Side-chain swaps in a nanobody against a bacterial NUDIX hydrolase

The target is a bacterial hydrolase of the NUDIX family, whose members typically cleave nucleoside diphosphate derivatives. The site is made mostly of loops, with a few neighbouring strand residues.

Target sequence: MAQKISVTVDSVVFCKANNQFKVLLIQRKNEPFKDEWALPGGFVNEGENLETAAKRELLEETGVEVKSMQQVQAFGEPGRDPRGHTISIAFLSRIFCEEHLKPSDDAKDAQWFAIEKLHSMKLAFDHDEIINVAQQFL

Starting nanobody sequence: EVQLVESGGGLVQPGGSLTLSCAASGFTFDDFYMAWYRQAPGKKRELVAGVVDPSYIYYMDSVKGRFTISRDNAKNSVYLQMNSLRAEDTAVYYCAAQKIGKDDYAYWGQGTLVTVSS

Predicted starting complex, target first:
Amino acid sequence: MAQKISVTVDSVVFCKANNQFKVLLIQRKNEPFKDEWALPGGFVNEGENLETAAKRELLEETGVEVKSMQQVQAFGEPGRDPRGHTISIAFLSRIFCEEHLKPSDDAKDAQWFAIEKLHSMKLAFDHDEIINVAQQFL
Amino acid sequence: EVQLVESGGGLVQPGGSLTLSCAASGFTFDDFYMAWYRQAPGKKRELVAGVVDPSYIYYMDSVKGRFTISRDNAKNSVYLQMNSLRAEDTAVYYCAAQKIGKDDYAYWGQGTLVTVSS
């Protein structure tokens, strides 16, 4: 029997301006969690390395290109994704705060959010937990 | 050629029960995540429950313990047993199918109306 576990990647991209860290989020285009804010990310393609997938999804959804990303942690709690059993590999990058975000057809919008504002926001999936873990690396 | 046909909606008193059914055709049923969404007038459509198989089932918090989703792959059908119904459960209920392992467009049924009113 074939295993039905999918692998995704999610990118936690931080920037710092005026002594304040911000995180890059996208607005989801598809269900579940349509119109809610989420980390840039998506499913890993067949034959694709994890870091390659993280960079690809980040570029496609936000227009942000990074040279490298640090693998942080796997997030695999059953039920984290209502669509099916999905393990996400989280990646981290730090960049300069850029004003020219270019959300793609895969996302409705992309924006920088001050980390302090995240506690008052509802994020898709378990992305609030992913960001909390990634913050420890700042 | 893809079809999702909901049935079983109706008017019910608070505390009552209904069973919704969704018959699917035009795709390989076993390859799809099946879900029920609902939309009340003037509100955003919301995910109510979803099922891949008996070991992987999702419920939104407000229906957990009251609603039961199930699927019968031999009949290409998905069901939503709704118990202890409340006024706030009033909505059009939609069956949806999404291919497992993709973040892609879902297939949708026409919807069935559930009204919970005394």

Everything said here about binding, structures and outcomes alike, is computed rather than measured. Residues are numbered sequentially along each chain, without an antibody numbering scheme. Each step makes one or more swaps in the baseline, the best nanobody so far. Swapped residues always belong to the binder.

Q: In CDR2, binder Y56 lies against target P78, G79, G84 and H85 and hydrogen-bonds to the backbone of G79, D81 and G84. What does Y56→F do?

A: The design ranks better and becomes the baseline. F56 gives up the hydrogen bonds and rests on target P82, G84 and H85. This suggests that the ring matters more than the hydroxyl, whose bonds may only repay the cost of shedding water.

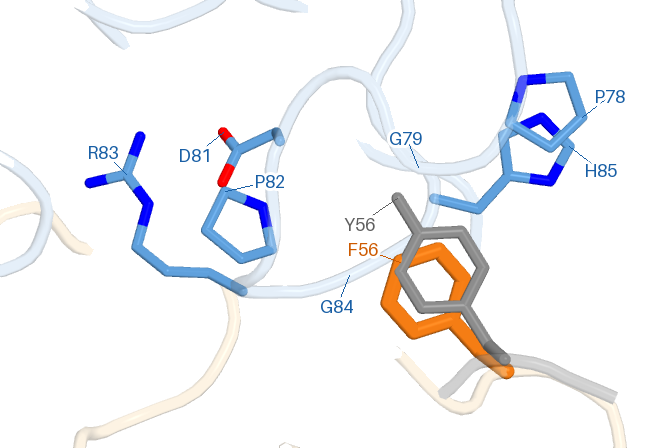
Y56→F beside target P78, G79 and D81 to H85, with the old side chain gray, the new one orange and target residues blue. The close-ups each come from a single predicted structure, whose polar contacts are dashed; a bond that most other predictions lack is treated as absent in the text.

Q: Binder Y58, also in CDR2, sits against target P82. How does Y58→L fare?

A: Predicted binding is greatly reduced, so Y58 stays. No reliable binding arrangement emerges. Aromatic faces stack well on proline rings, and branched leucine is probably a poor substitute despite being hydrophobic.

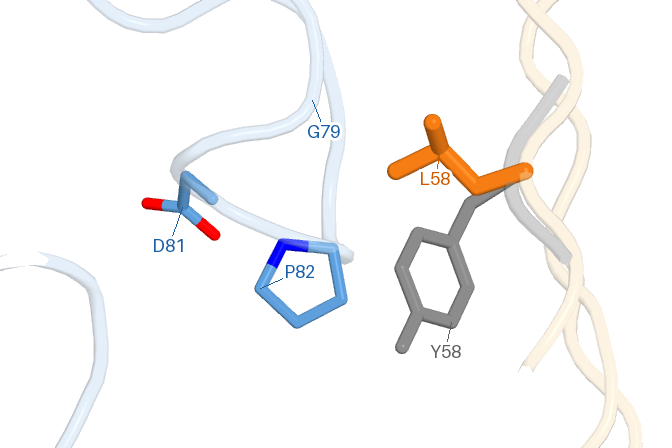
Y58→L near target G79, D81 and P82.

Q: What if the same tyrosine on target P82 gives way to a small polar residue, Y58→T?

A: This ranks worse and is dropped. T58 only grazes target P82, and the salt bridge between binder R45 and target E31 disappears. Threonine seems too short to cover the proline.

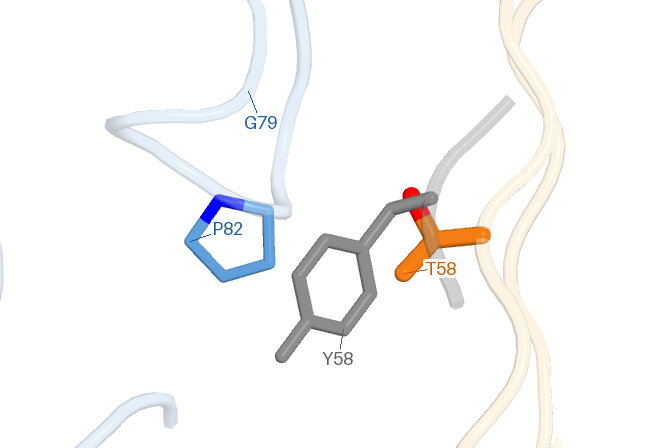
Y58→T near target G79 and P82.

Q: In CDR1, binder Y33 presses on target P82 and R83 and hydrogen-bonds to the P82 backbone. What follows from Y33→R?

A: The swap is predicted to destabilize the complex severely and is not kept. The nanobody cannot be placed with confidence. Losing the ring while bringing a positive charge near target R83 is a plausible cause.

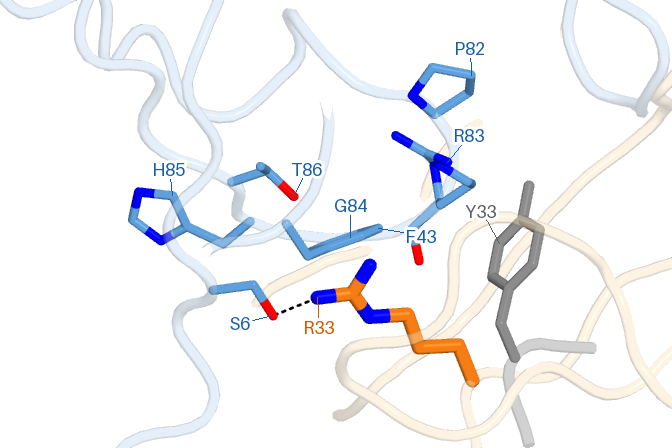
Y33→R among target S6, F43 and P82 to T86.

Q: Binder V52, in CDR2, brushes target R83 and G84. What is the effect of V52→D?

A: It is expected to reduce affinity sharply, and V52 remains. The modelled binding position becomes uncertain. Despite the nearby arginine, a carboxylate here may lose its surrounding water without finding a well-placed partner.

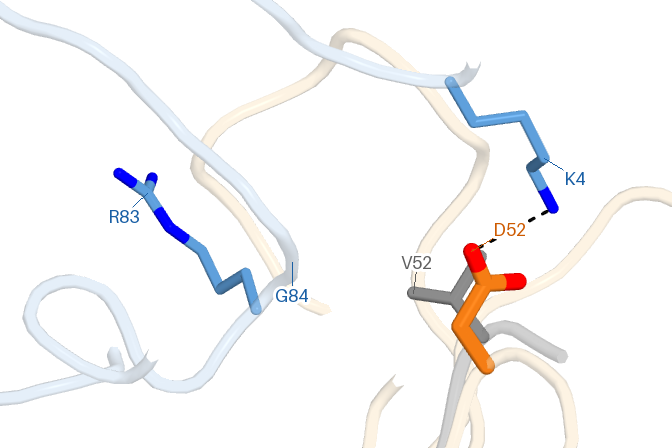
V52→D beside target K4, R83 and G84.

Q: Binder Y33 contacts target P82 and R83. In CDR3, K102 skims target F43 and R83, while A106 has no lasting contact. What happens with Y33→W, K102→T and A106→L together?

A: The modelled interface improves, and all three enter the baseline. W33 keeps the tyrosine's packing and backbone hydrogen bond, T102 skims the same residues as before, and L106 just reaches target E31. Meanwhile, binder F56 stops packing against target P82, binder Q98 loses its hydrogen bond to the target E31 backbone, and binder D103 loses its salt bridge to target R28. A broader ring or less positive charge near target R83 could explain the gain, but no single swap can be credited.

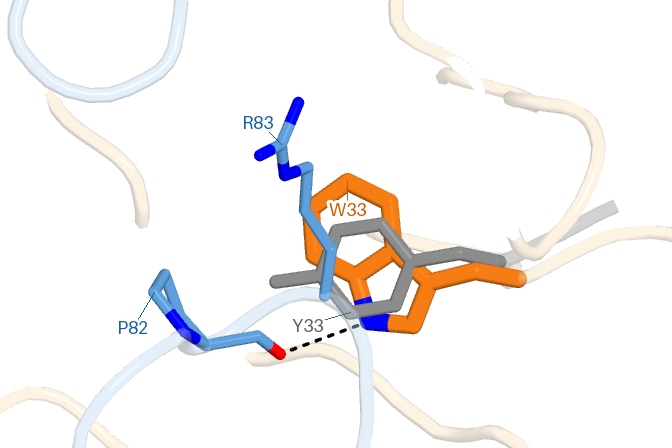
Y33→W against target P82 and R83.

Q: Binder F56 now rests on target P78, G84 and H85. What does F56→Y do in this setting?

A: Predicted binding is essentially unchanged, and the baseline keeps F56. Tyrosine again hydrogen-bonds to the backbone of target G79, D81 and G84, apparently for no net benefit.

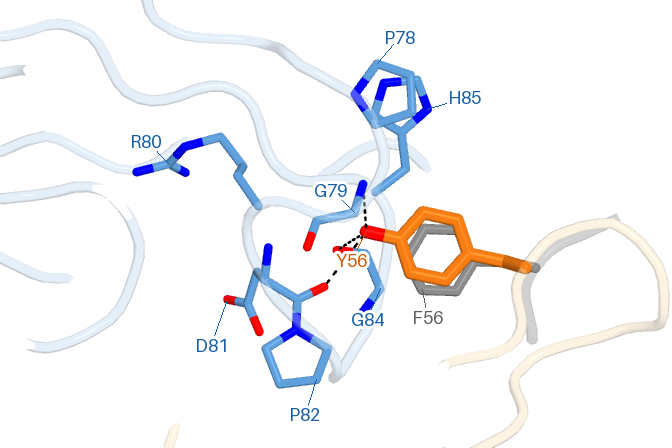
F56→Y beside target P78 to P82, G84 and H85.

Q: Binder W33 covers target P82 and R83, V52 lightly meets target K4, R83 and G84, and T102 grazes target F43 and R83. How do W33→P, V52→T and T102→M fare?

A: The variant ranks far worse and is set aside, with no dependable model of its complex. Proline removes the indole's packing and hydrogen bond and may distort CDR1, making it a likely culprit, though the other swaps could contribute.

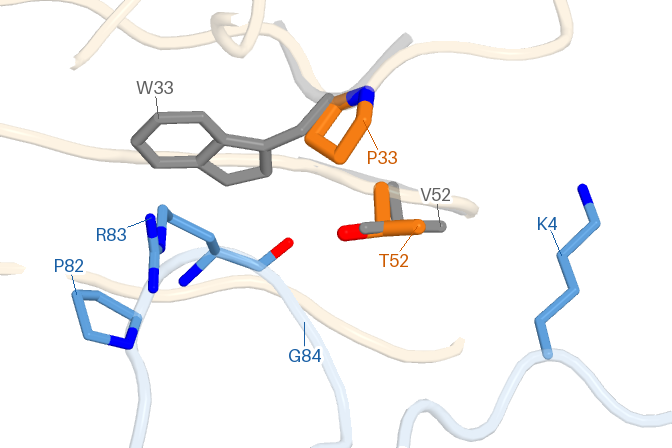
W33→P and V52→T laid onto the earlier design's pose, near target K4, P82, R83 and G84.

Q: Binder F56 lies on target P78, G84 and H85, and Q98 in CDR3 makes only glancing contact with target E31 and R83. What comes of F56→Y with Q98→A?

A: The modelled interface deteriorates badly, and neither swap is kept. No clear binding position remains. Since F56→Y alone is neutral on this baseline, the loss points to Q98→A. The glutamine's faint contacts do not explain this; it may help shape CDR3.

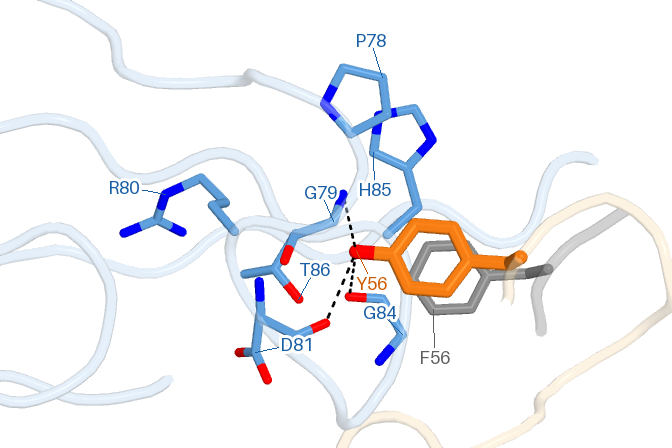
F56→Y near target P78 to D81 and G84 to T86.

Q: Binder L106 just reaches target E31. Does L106→V matter?

A: The design ranks about the same, so L106 stays. Valine makes no consistent target contact, which suggests that the leucine's light touch adds little.

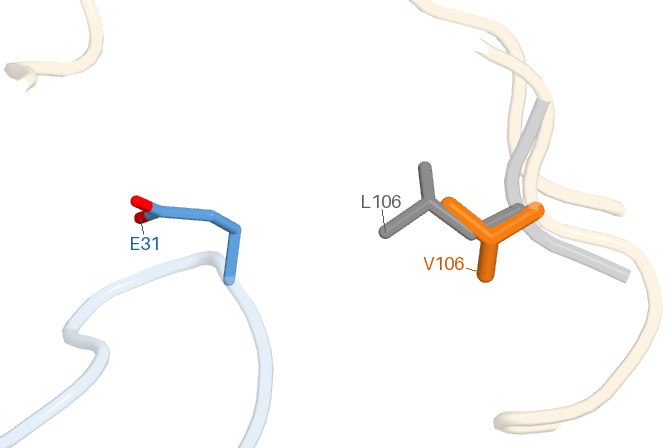
L106→V near target E31.

Q: In CDR3, binder D103 forms a salt bridge with target R83 and leans on target F43. What does D103→M bring?

A: Predicted binding is much reduced, and D103 is retained. The nanobody has no trustworthy placement. Methionine could suit a phenyl ring, but it cannot pair with arginine's charge, which is probably the more important job here.

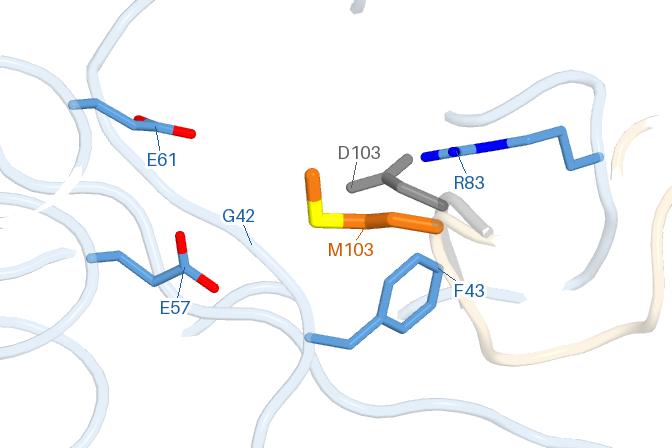
D103→M among target G42, F43, E57, E61 and R83.

Q: Binder D53, in CDR2, is in slight contact with target K4. How does D53→Y turn out?

A: It is predicted to destabilize the complex and is dropped. Y53 only brushes target H85, while binder R45 loses both its salt bridge to target E31 and its closeness to target K34. A small acid may suit the nearby target K4 better than a bulky ring does.

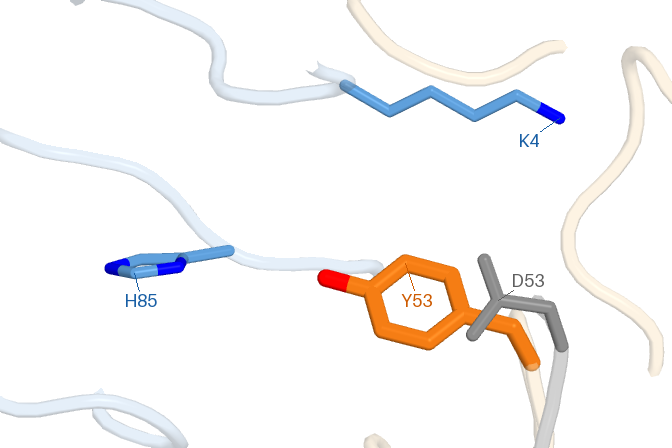
D53→Y near target K4 and H85.

Q: Binder D30, in CDR1, grazes target K4, and Y58 sits on target P82. What is the result of D30→E with Y58→W?

A: The pair is expected to enhance affinity and joins the baseline. E30 still only grazes target K4, W58 lies on target P82, and binder F56 regains its contact with that proline. A larger aromatic face would fit the poor showing of leucine and threonine at position 58, although the effects of the two swaps cannot be separated.

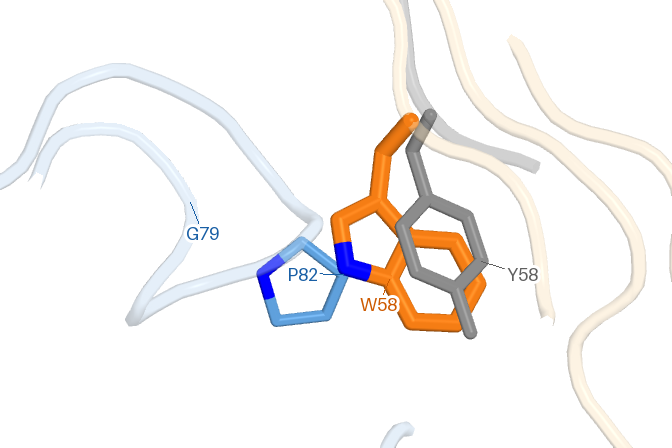
Y58→W beside target G79 and P82.

Q: Binder V52 lightly meets target K4, R83 and G84, D53 brushes target K4, and G101 in CDR3 skims target S6 and F43. What do V52→I, D53→Q and G101→N do?

A: Together they rank far worse, leaving the baseline as it is. I52 grazes target P82, R83 and G84, Q53 has no lasting contact, and the N101 backbone hydrogen-bonds to that of target R83. Binder F56 trades target P82 for P78, binder L106 settles on target E31, and binder D103 no longer leans on target F43. Extra bulk may shift the fit, but the blame cannot be assigned to one swap.

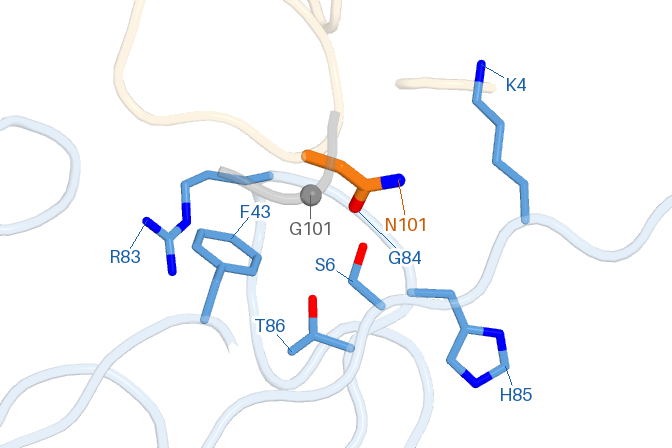
G101→N among target K4, S6, F43 and R83 to T86.

Q: Binder F56 covers target G79, P82, G84 and H85, and W58 rests on target P82. What happens with F56→N and W58→Y?

A: The modelled interface deteriorates, so F56 and W58 stay. N56 contacts target G84 and hydrogen-bonds to the H85 backbone, while Y58 still meets target P82. Binder D103 gains a salt bridge to target R28 and binder L106 presses on target E31, but binder R45 loses its bridge to E31 and its proximity to target K34. Less aromatic cover over the loop is a likely cause, and either swap could be responsible.

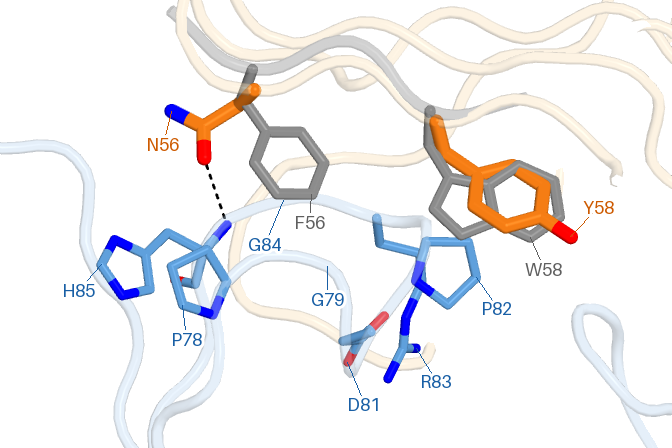
F56→N and W58→Y beside target P78, G79 and D81 to H85.

Q: Binder W58 lies on target P82, and I100 in CDR3 just reaches target S6. How do W58→D and I100→L fare?

A: They are expected to reduce affinity greatly and are discarded. No convincing complex is predicted. Replacing the ring over the proline with a small acid is the likelier cause, in line with the other non-aromatic residues at 58, but I100→L is not tested alone.

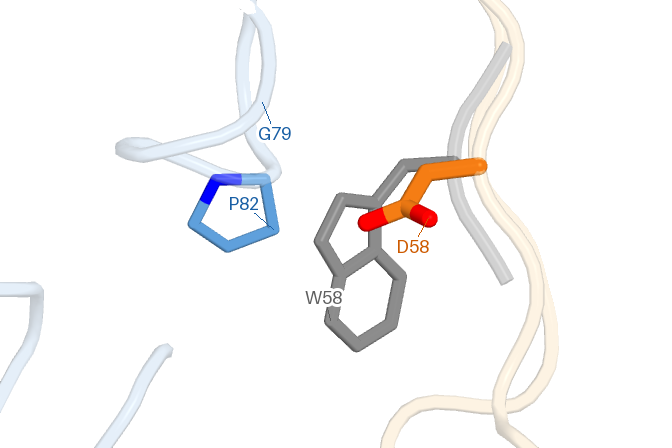
W58→D near target G79 and P82.

Q: Binder S55, in CDR2, has no consistent contact with the target. What does S55→R do?

A: It is predicted to stabilize the complex and is carried forward. R55 lies along target M1 and hydrogen-bonds to the backbone of M1 and A2. Arginine's length probably lets its hydrogen-bond donors reach an N-terminal stretch too distant for serine.

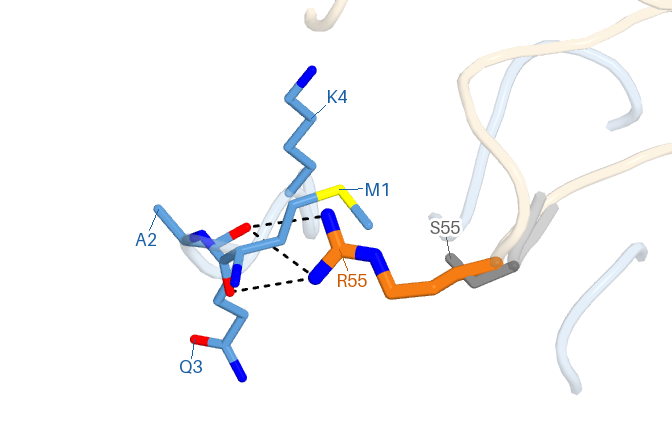
S55→R beside target M1, A2, Q3 and K4.

This last variant is the best overall. It carries D30→E, Y33→W, S55→R, Y56→F, Y58→W, K102→T and A106→L, ranks far better than the start, and has a confidently predicted interface.

Final nanobody sequence: EVQLVESGGGLVQPGGSLTLSCAASGFTFEDFWMAWYRQAPGKKRELVAGVVDPRFIWYMDSVKGRFTISRDNAKNSVYLQMNSLRAEDTAVYYCAAQKIGTDDYLYWGQGTLVTVSS

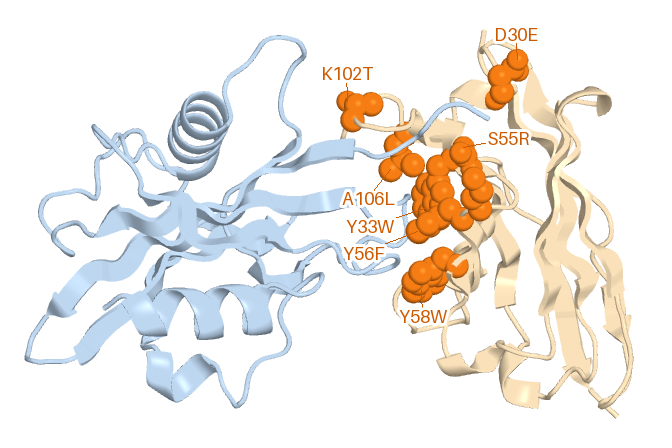
The whole final complex, with the target pale blue, the binder pale orange and the side chains that differ from the start as orange spheres.

The predictions favor a binder that covers the target loop from G79 to H85, especially P82, with aromatic rings. Binder W33, F56 and W58 do this, helped by framework L47, and a hydroxyl at 56 offers no advantage. They also favor an acid at binder position 103 to pair with target R83, glutamine at 98, and arginine at 55 to reach the target's N-terminus. Position 106 accepts leucine or valine.

Other contacts complete the final model. Binder E30 makes a backbone hydrogen bond with target K4, and binder D53 rests on target M1. In the framework, which no swap tests, Y37 and W108 lie against target E31, R45 forms a salt bridge with it, and K44 pairs with target E36.

The predictions argue against non-aromatic residues at binder positions 33 and 58, an acid at 52, a bulky ring at 53, and removing the charge at 103. They also advise against giving up aromatic packing on the target loop for the sake of a new hydrogen bond.